Engineer: The target is a DUF2059 domain-containing protein from Pontibacter: MKQLYTLTLVLLLSCASAFAQDNAKIKDIRELLHLTKAGELGMQAIKTSMESMRRTNTSVPAELWDEFEKAFTAEDLVNLNIPIYDKHYTHQDIQDMIALYKTPLGQKMLEKTPLVMQESMLKGQQYGQEVAMRIIQKMQAEGKLPKN

The starting design is a 74-residue minibinder: SMADFAKEQVKLEFSDPKTIKNSNEIIDEAEKELKKLEKKVGGGSPEFQAFAAGFFQGVVEVIVPTFRQIAANQ

Computed backbone of the complex, before any changes:
């Protein structure tokens, strides 16, 4: 009887401690995701993708982004990512990442990395257009595509 | 893959099998050129992945208007 109550109490205390630790980790993951602006950057990427689809697909309505944004927010993206981060990182890892991003170099990386990625994507886009135009011209010269 | 995603983007605009086949050929040839560049500069960096995503977007941005114009001229 005493051993059974002792085991039950230990299990209950272990569950409560695990629950409290998970809450603290979740809070820190949310802080990390806010610090890195993950929700806002994700929403901007979706918006950019919808604008790109509108340029290439005339059936995409102009209101697509506005209607999406009414139903889905940057914080919703944060919430979707929390269990992913919880699965792949320890709480100490999350705390160490927060500390890293709060350093002067960490802040510079947060500022500059989106700019570097945007410029890399633009350079790729320009090159892809050039390559596609050359391939099309070659196919037209070969009689595989009509000349216009 | 990014090439496969580009092929699916073209299928949103066209149902004609010949147009889809020719578009896939353009995308496959463009991918070969990108893979040559990847070997020269070392792939796998986030910067190269952004470049590659932009690259296939640029390919699609040429393909779609080109085939719309061809269809309009028939």
């Amino acid at each position: 009887m005493k051993q059974l109550y002792t085991l039950t109490l230990v299990l209950l205390l272990s569950c409560a401690s695990a629950f409290a630790q998970d809450n603290a980790k979740i809070k820190d993951i949310r802080e990390l995701l806010h610090l890195t602006k993950a929700g806002e950057l994700g929403m901007q990427a979706i918006k950019t993708s919808m604008e790109s689809m509108r340029r290439t697909n005339t059936s995409v309505p102009a209101e697509l982004w506005d209607e999406f944004e009414k139903a889905f927010t940057a914080e919703d993206l944060v919430n979707l990512n929390i269990p992913i981060y919880d699965k792949h990182y320890t709480h100490q890892d999350i705390q160490d990442m927060i500390a890293l991003y709060k350093t002067p170099l960490g802040q510079k990386m947060l500022e500059k990395t989106p700019l570097v990625m945007q410029e890399s994507m633009l350079k790729g886009q320009q090159y892809g257009q050039e390559v596609a135009m050359r391939i099309i011209q070659k196919m037209q010269a070969e009689g595989k595509l009509p000349k216009n | 893959s990014m090439a496969d995603f580009a092929k699916e983007q073209v299928k949103l605009e066209f149902s004609d099998p010949k147009t889809i086949k020719n578009s896939n050929e353009i995308i496959d040839e463009a991918e070969k050129e990108l893979k040559k560049l990847e070997k020269k500069v070392g792939g796998g960096s986030p910067e190269f992945q952004a470049f590659a995503a932009g690259f296939f977007q640029g390919v699609v941005e040429v393909i779609v208007p080109t085939f719309r114009q061809i269809a309009a001229n028939q």

How does it sit?

Analyst: All structures and binding effects here are computed, not measured. The binder's third helix runs along the target, with A50 against target M117, F51 and F55 against target G124 and Y127, and V59 and V62 around target A132. Its second helix covers target V131, I135 and M139, and E13 on its first helix reaches target N57. This design is our first incumbent.

Engineer: After F55->M, how well does this binder bind?

Analyst: Probably about as well as before, by the prediction. Methionine keeps the backbone hydrogen bond to target G124 and still lies against Y127 and G128, but gives up the ring's packing on G124 and V131. A flexible hydrophobic side chain seems an adequate substitute. The incumbent stays.

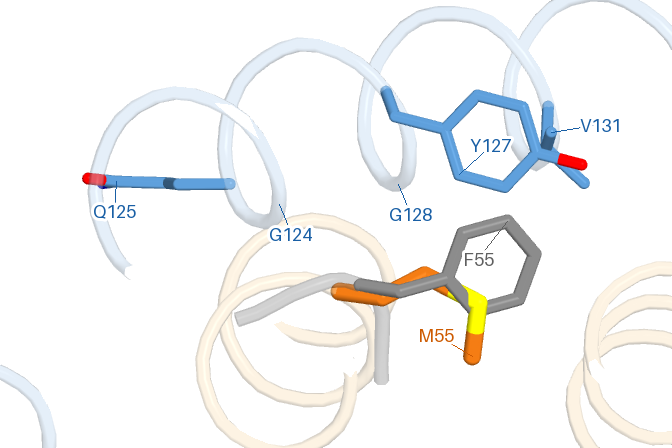
F55->M is shown with the old side chain in gray, the new one in orange, and target G124, Y127, G128 and V131 in blue. These views use one predicted model apiece and draw its polar contacts as dashes; only those that persist from model to model count as bonds in the text.

Engineer: Would R68->Q hurt the binder's grip on the target?

Analyst: No, predicted binding holds steady. Arginine on the third helix hydrogen-bonds to the backbone of target T56, whereas the shorter glutamine finds no lasting partner. That bond may be dispensable, or offset by new contacts such as binder V64 against T56. We keep arginine.

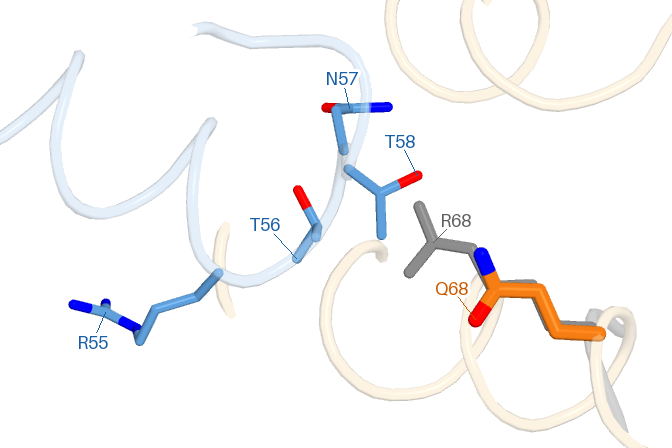
R68->Q is shown beside target R55, T56, N57 and T58.

Engineer: In which direction does P46->F/E47->F push binding?

Analyst: Nowhere; the prediction stays put. Both third-helix positions already touch target M117. The rings keep that contact, and F47 also reaches target V116, but the extra hydrophobic surface brings no evident benefit. Neither mutation is kept.

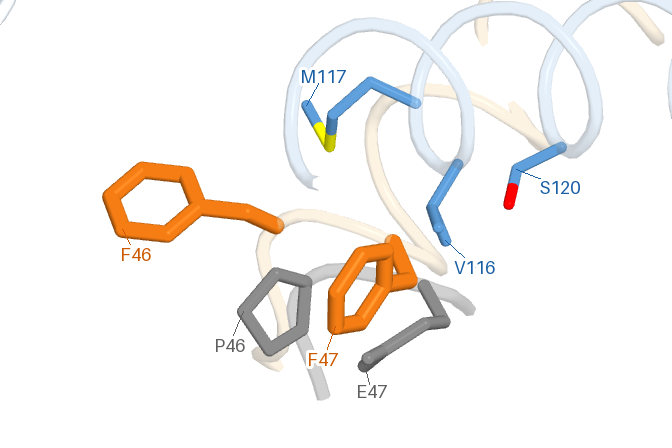
P46->F/E47->F is shown with target V116, M117 and S120.

Engineer: If K18->E/E47->P were made, would you call the result a stronger or weaker binder?

Analyst: Neither; it is modelled as comparable, and the incumbent remains. Binder position 18, on the second helix, has no stable target contact with either charge. Proline at 47 touches target M117 as glutamate does, which suggests that this contact needs no negative charge.

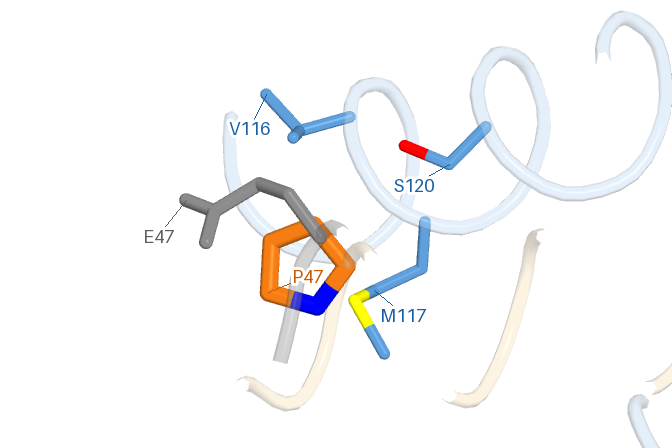
E47->P is shown near target V116, M117 and S120.

Engineer: Say we put E25->G/N73->Y into the binder. Gain, loss, or no real change?

Analyst: No real change is predicted. Glycine removes the second helix's salt bridge to target K144, and binder N22 loses touch with target L145. Meanwhile, tyrosine near the binder's end picks up target N148. The effects could cancel or each be small, and the mutant is set aside.

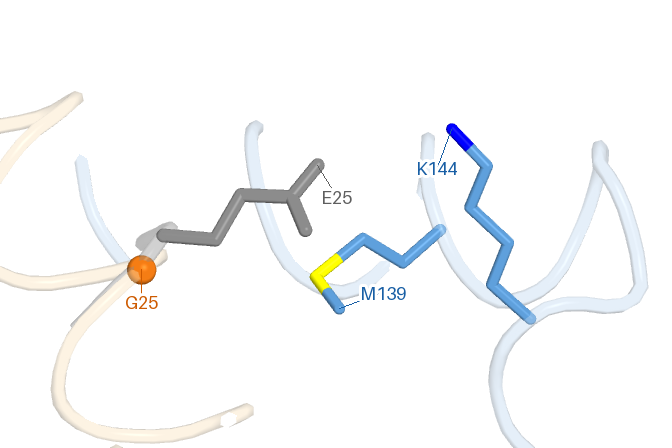
E25->G is shown with target M139 and K144.

Engineer: Would you label L37->A/E47->R a gain, a loss, or neutral?

Analyst: Neutral, as computed. Alanine on the second helix no longer reaches target Y127, while arginine at 47 lies against target V116 and M117, presumably using the hydrocarbon part of its side chain. The starting design is still the incumbent.

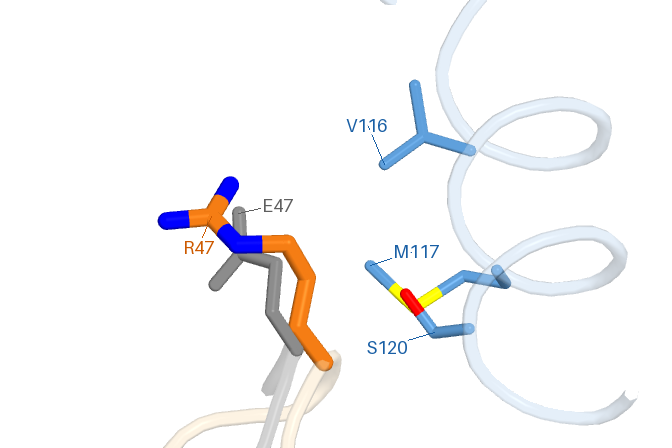
E47->R is shown beside target V116, M117 and S120.

Engineer: How well does the design bind after E13->N?

Analyst: About as well as before, the prediction says. Asparagine still touches and hydrogen-bonds to target N57, but loses glutamate's bond to that residue's backbone and its contact with T56. Nearby, binder F5 meets target M53 and binder Q9 bonds to N57, perhaps compensating. Glutamate stays.

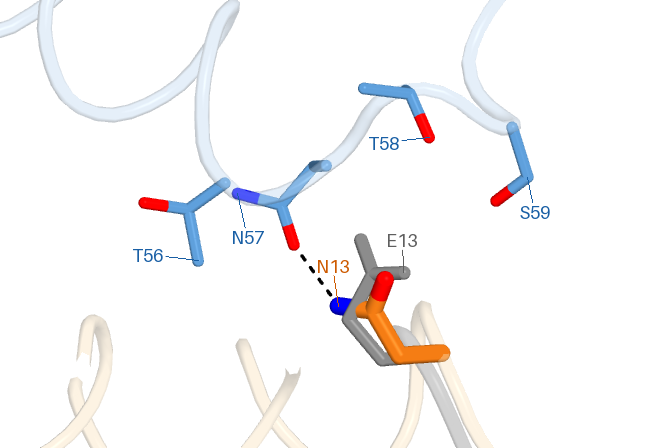
E13->N is shown with target T56, N57, T58 and S59.

Engineer: Would E33->L loosen the binder's hold?

Analyst: No, binding is expected to hold steady. Leucine preserves this second-helix position's packing against target V131 but cannot form the salt bridge to R134. The bridge apparently adds little, as is common when water competes for the charges. The mutation is not carried forward.

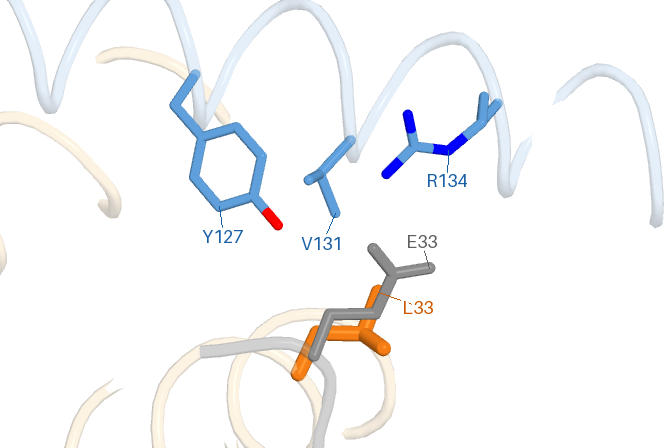
E33->L is shown near target Y127, V131 and R134.

Engineer: Which way does L12->Y move binding?

Analyst: Neither way, in the prediction. Leucine on the first helix only grazes target N57. Tyrosine also brushes S59 and V60 in that target loop without settling against them, so its larger ring probably buries little. The incumbent is unchanged.

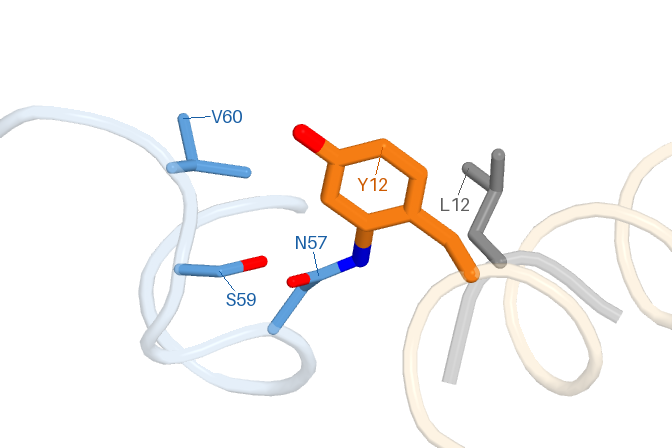
L12->Y is shown beside target N57, S59 and V60.

Engineer: With A50->I/F55->G, is the binder stronger or weaker?

Analyst: Stronger, as modelled, and this mutant becomes the incumbent. Alanine at 50 touches only target M117, whereas isoleucine extends to S120 and M121. Glycine at 55 gives up all the ring's packing but retains the backbone hydrogen bond to target G124. The first helix also engages further, with F5 on target M53, Q9 bonding to target N57, and E13 to the backbone of target S59. Binder P46 lets go of M117, and E61 of target Q125.

Better filling at 50 may help, or removing the ring may let the helices settle differently. Neither mutation appears alone, so the credit belongs to the pair.

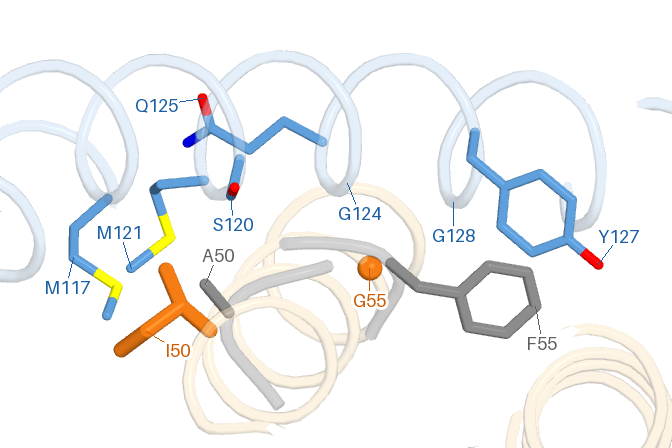
A50->I/F55->G is shown with target M117, S120, M121, G124 and Y127.

Engineer: Suppose we add G54->F. Gain, loss, or no real change?

Analyst: A predicted gain. Glycine offers a backbone hydrogen bond to target Q125. Phenylalanine instead packs against A45, T48 and S49 on one helical stretch of the target and M121 and Q125 on another. The ring plausibly fills a space between them, outweighing the loss of binder G55's bond to target G124 and binder E47's contact with target M117. The incumbent now carries I50, F54 and G55.

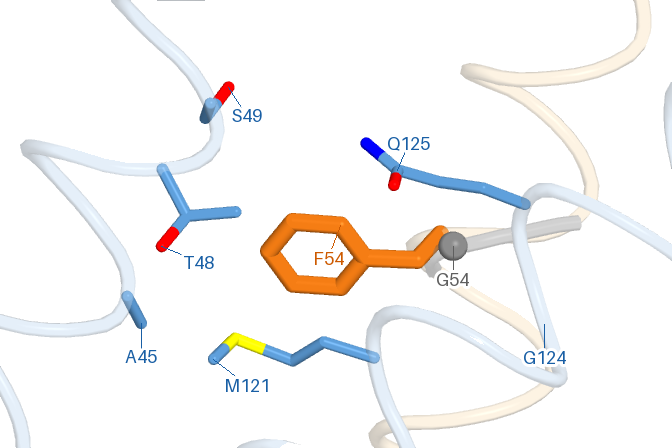
G54->F is shown among target A45, T48, S49, M121 and Q125.

Engineer: Is I70->A a gain, a loss, or neutral?

Analyst: Neutral, by the prediction. Trimming this side chain late in the third helix removes its contact with target P146, while binder E25 picks up target M139. That loop contact seems to matter little, though the incumbent keeps isoleucine.

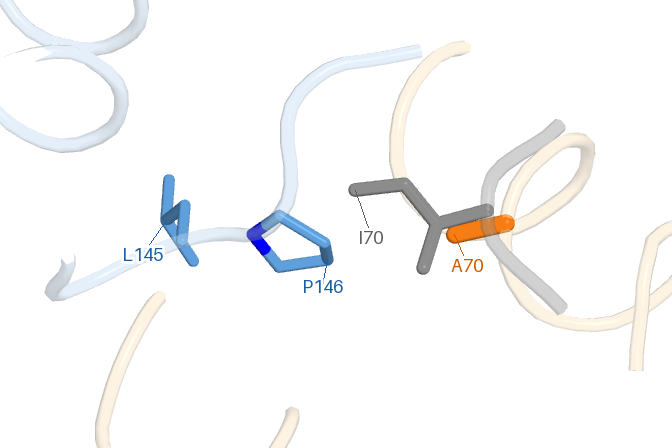
I70->A is shown beside target L145 and P146.

Engineer: After I50->V/G58->L, how well does it bind?

Analyst: Far less well than the incumbent, according to the prediction. The mutant has no reliably placed complex, so its contacts cannot explain the result. In the incumbent, I50 rests on target S120 and M121, and G58 lies just within reach of target Q125, G128 and Q129. Leucine might crowd that helix and valine might fill its site less well, but their effects cannot be separated. Both are dropped.

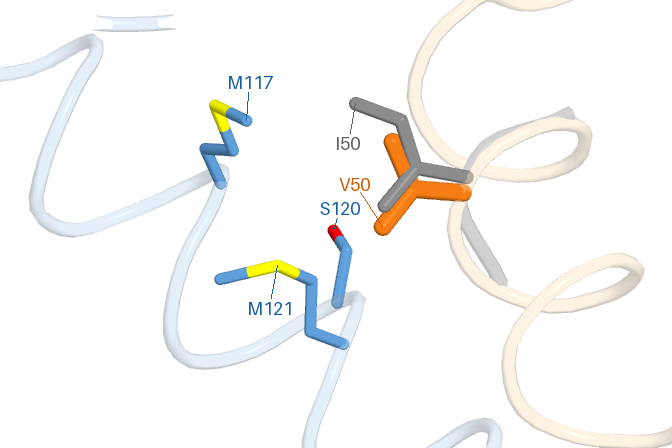
I50->V is overlaid on the incumbent's pose with target M117, S120 and M121.

Engineer: Would F54->Y/V60->F hurt the grip?

Analyst: Yes, predicted binding weakens greatly, so the incumbent stands. Tyrosine retains target M121 but loses A45, T48, S49 and Q125. Binder position 60 only skims target T56 with either side chain, and binder F5 and Q9 come away from target M53. The added hydroxyl may be hard to accommodate where phenylalanine fits, although the bulk at 60 could also contribute.

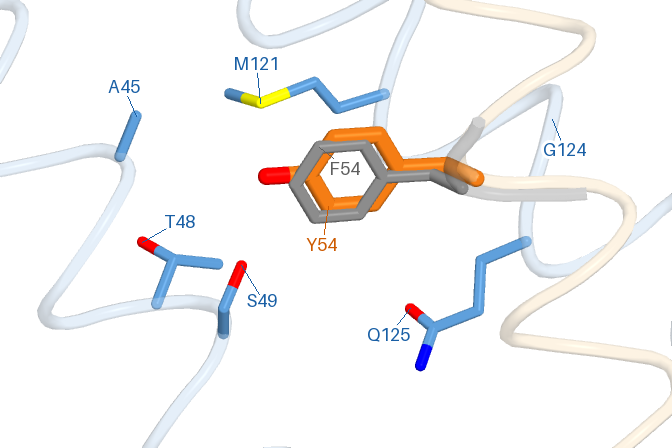
F54->Y is shown with target A45, T48, S49, M121 and Q125.

Engineer: In which direction does F51->R/F54->P push binding?

Analyst: Sharply downward, as computed, and neither mutation is kept. No trustworthy arrangement emerges for this mutant. It removes the ring at 51, which lies on target K123, G124 and Y127, along with the bridging ring at 54. Arginine brings charge to a packing site, and proline can distort a helix, so either or both could be responsible.

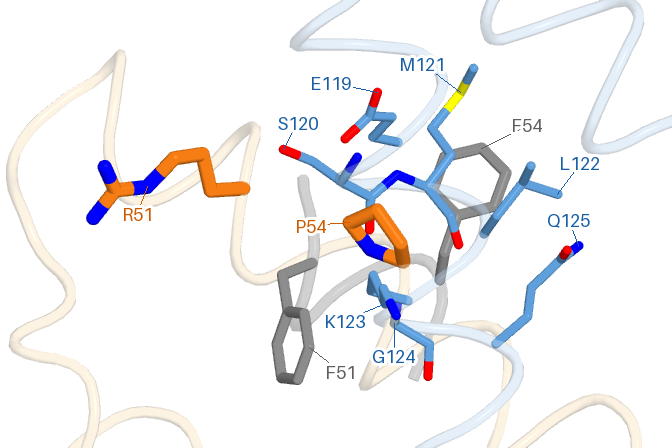
F51->R/F54->P is overlaid on the incumbent's pose with target M121, K123, G124 and Q125.

Engineer: Would Q9->S/V64->Y make a stronger or weaker binder?

Analyst: Weaker, in the prediction. Serine loses glutamine's packing on target M53 and its hydrogen bonding to target N57. Tyrosine at 64 keeps valine's contact with target T56 and adds N57, while binder E13 loses N57 and binder F5 loses M53. The first helix appears to loosen, whether because serine is too short or because tyrosine intrudes. We keep the incumbent.

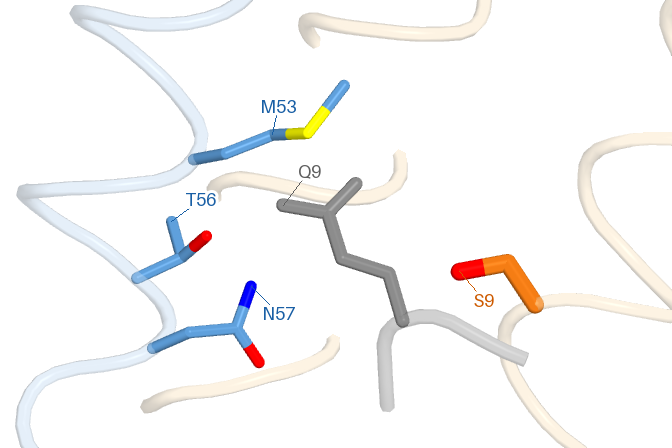
Q9->S is shown near target M53, T56 and N57.

Engineer: Say we introduce E13->Q. Gain, loss, or no real change?

Analyst: A predicted loss, so glutamate stays. It touches and hydrogen-bonds to target N57 and S59, whereas glutamine keeps only hydrogen bonding to N57. Binder F5 and Q9 also lose target M53. Charge alone is an incomplete explanation, since asparagine is tolerated in the starting design. Glutamate may matter more once it engages S59, as it does in the incumbent.

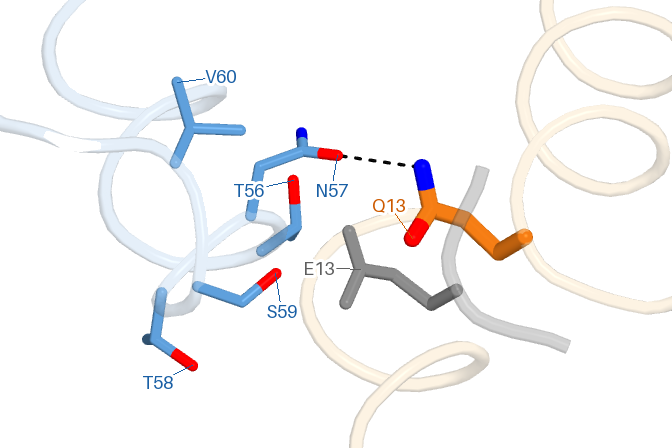
E13->Q is shown with target T56, N57, T58, S59 and V60.

Engineer: Which design is best overall?

Analyst: The one carrying A50->I/G54->F/F55->G, which is predicted to bind far better than the start and has a confidently modelled interface: SMADFAKEQVKLEFSDPKTIKNSNEIIDEAEKELKKLEKKVGGGSPEFQIFAAFGFQGVVEVIVPTFRQIAANQ

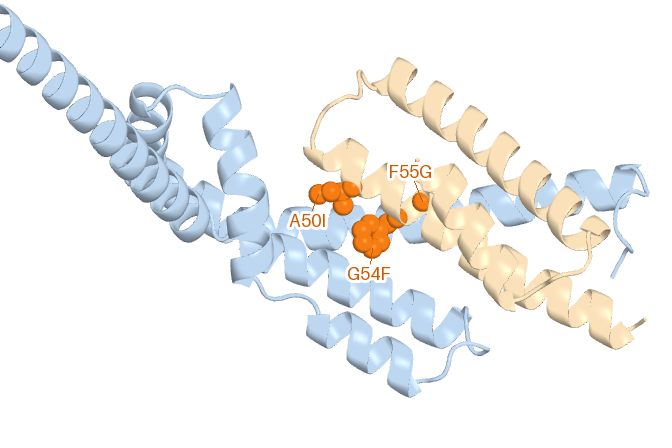
The final complex is shown with the target in pale blue, the binder in pale orange, and A50->I/G54->F/F55->G as orange spheres.

Engineer: What does this target want from a binder?

Analyst: The predictions favor hydrophobic packing from the binder's third helix. The clearest case is phenylalanine at 54, spanning the target helices that bear S49 and M121. It works alongside isoleucine at 50 and glycine at 55, which are supported as a pair, while F51, V59 and V62 continue the nonpolar face. On the first helix, the predictions favor keeping Q9 and E13, polar side chains long enough to hydrogen-bond with the target's N57 to S59 loop.

The salt bridge from binder position 33 and the contacts from 68 and 70 look individually expendable, and extra rings at 12, 46 and 47 bring no predicted benefit. Avoid glutamine at 13 in this design. Be wary also of tyrosine or proline at 54, arginine at 51, shorter side chains at 9 or 50, and added bulk at 58, 60 or 64, remembering that each of those warnings comes from a double mutant.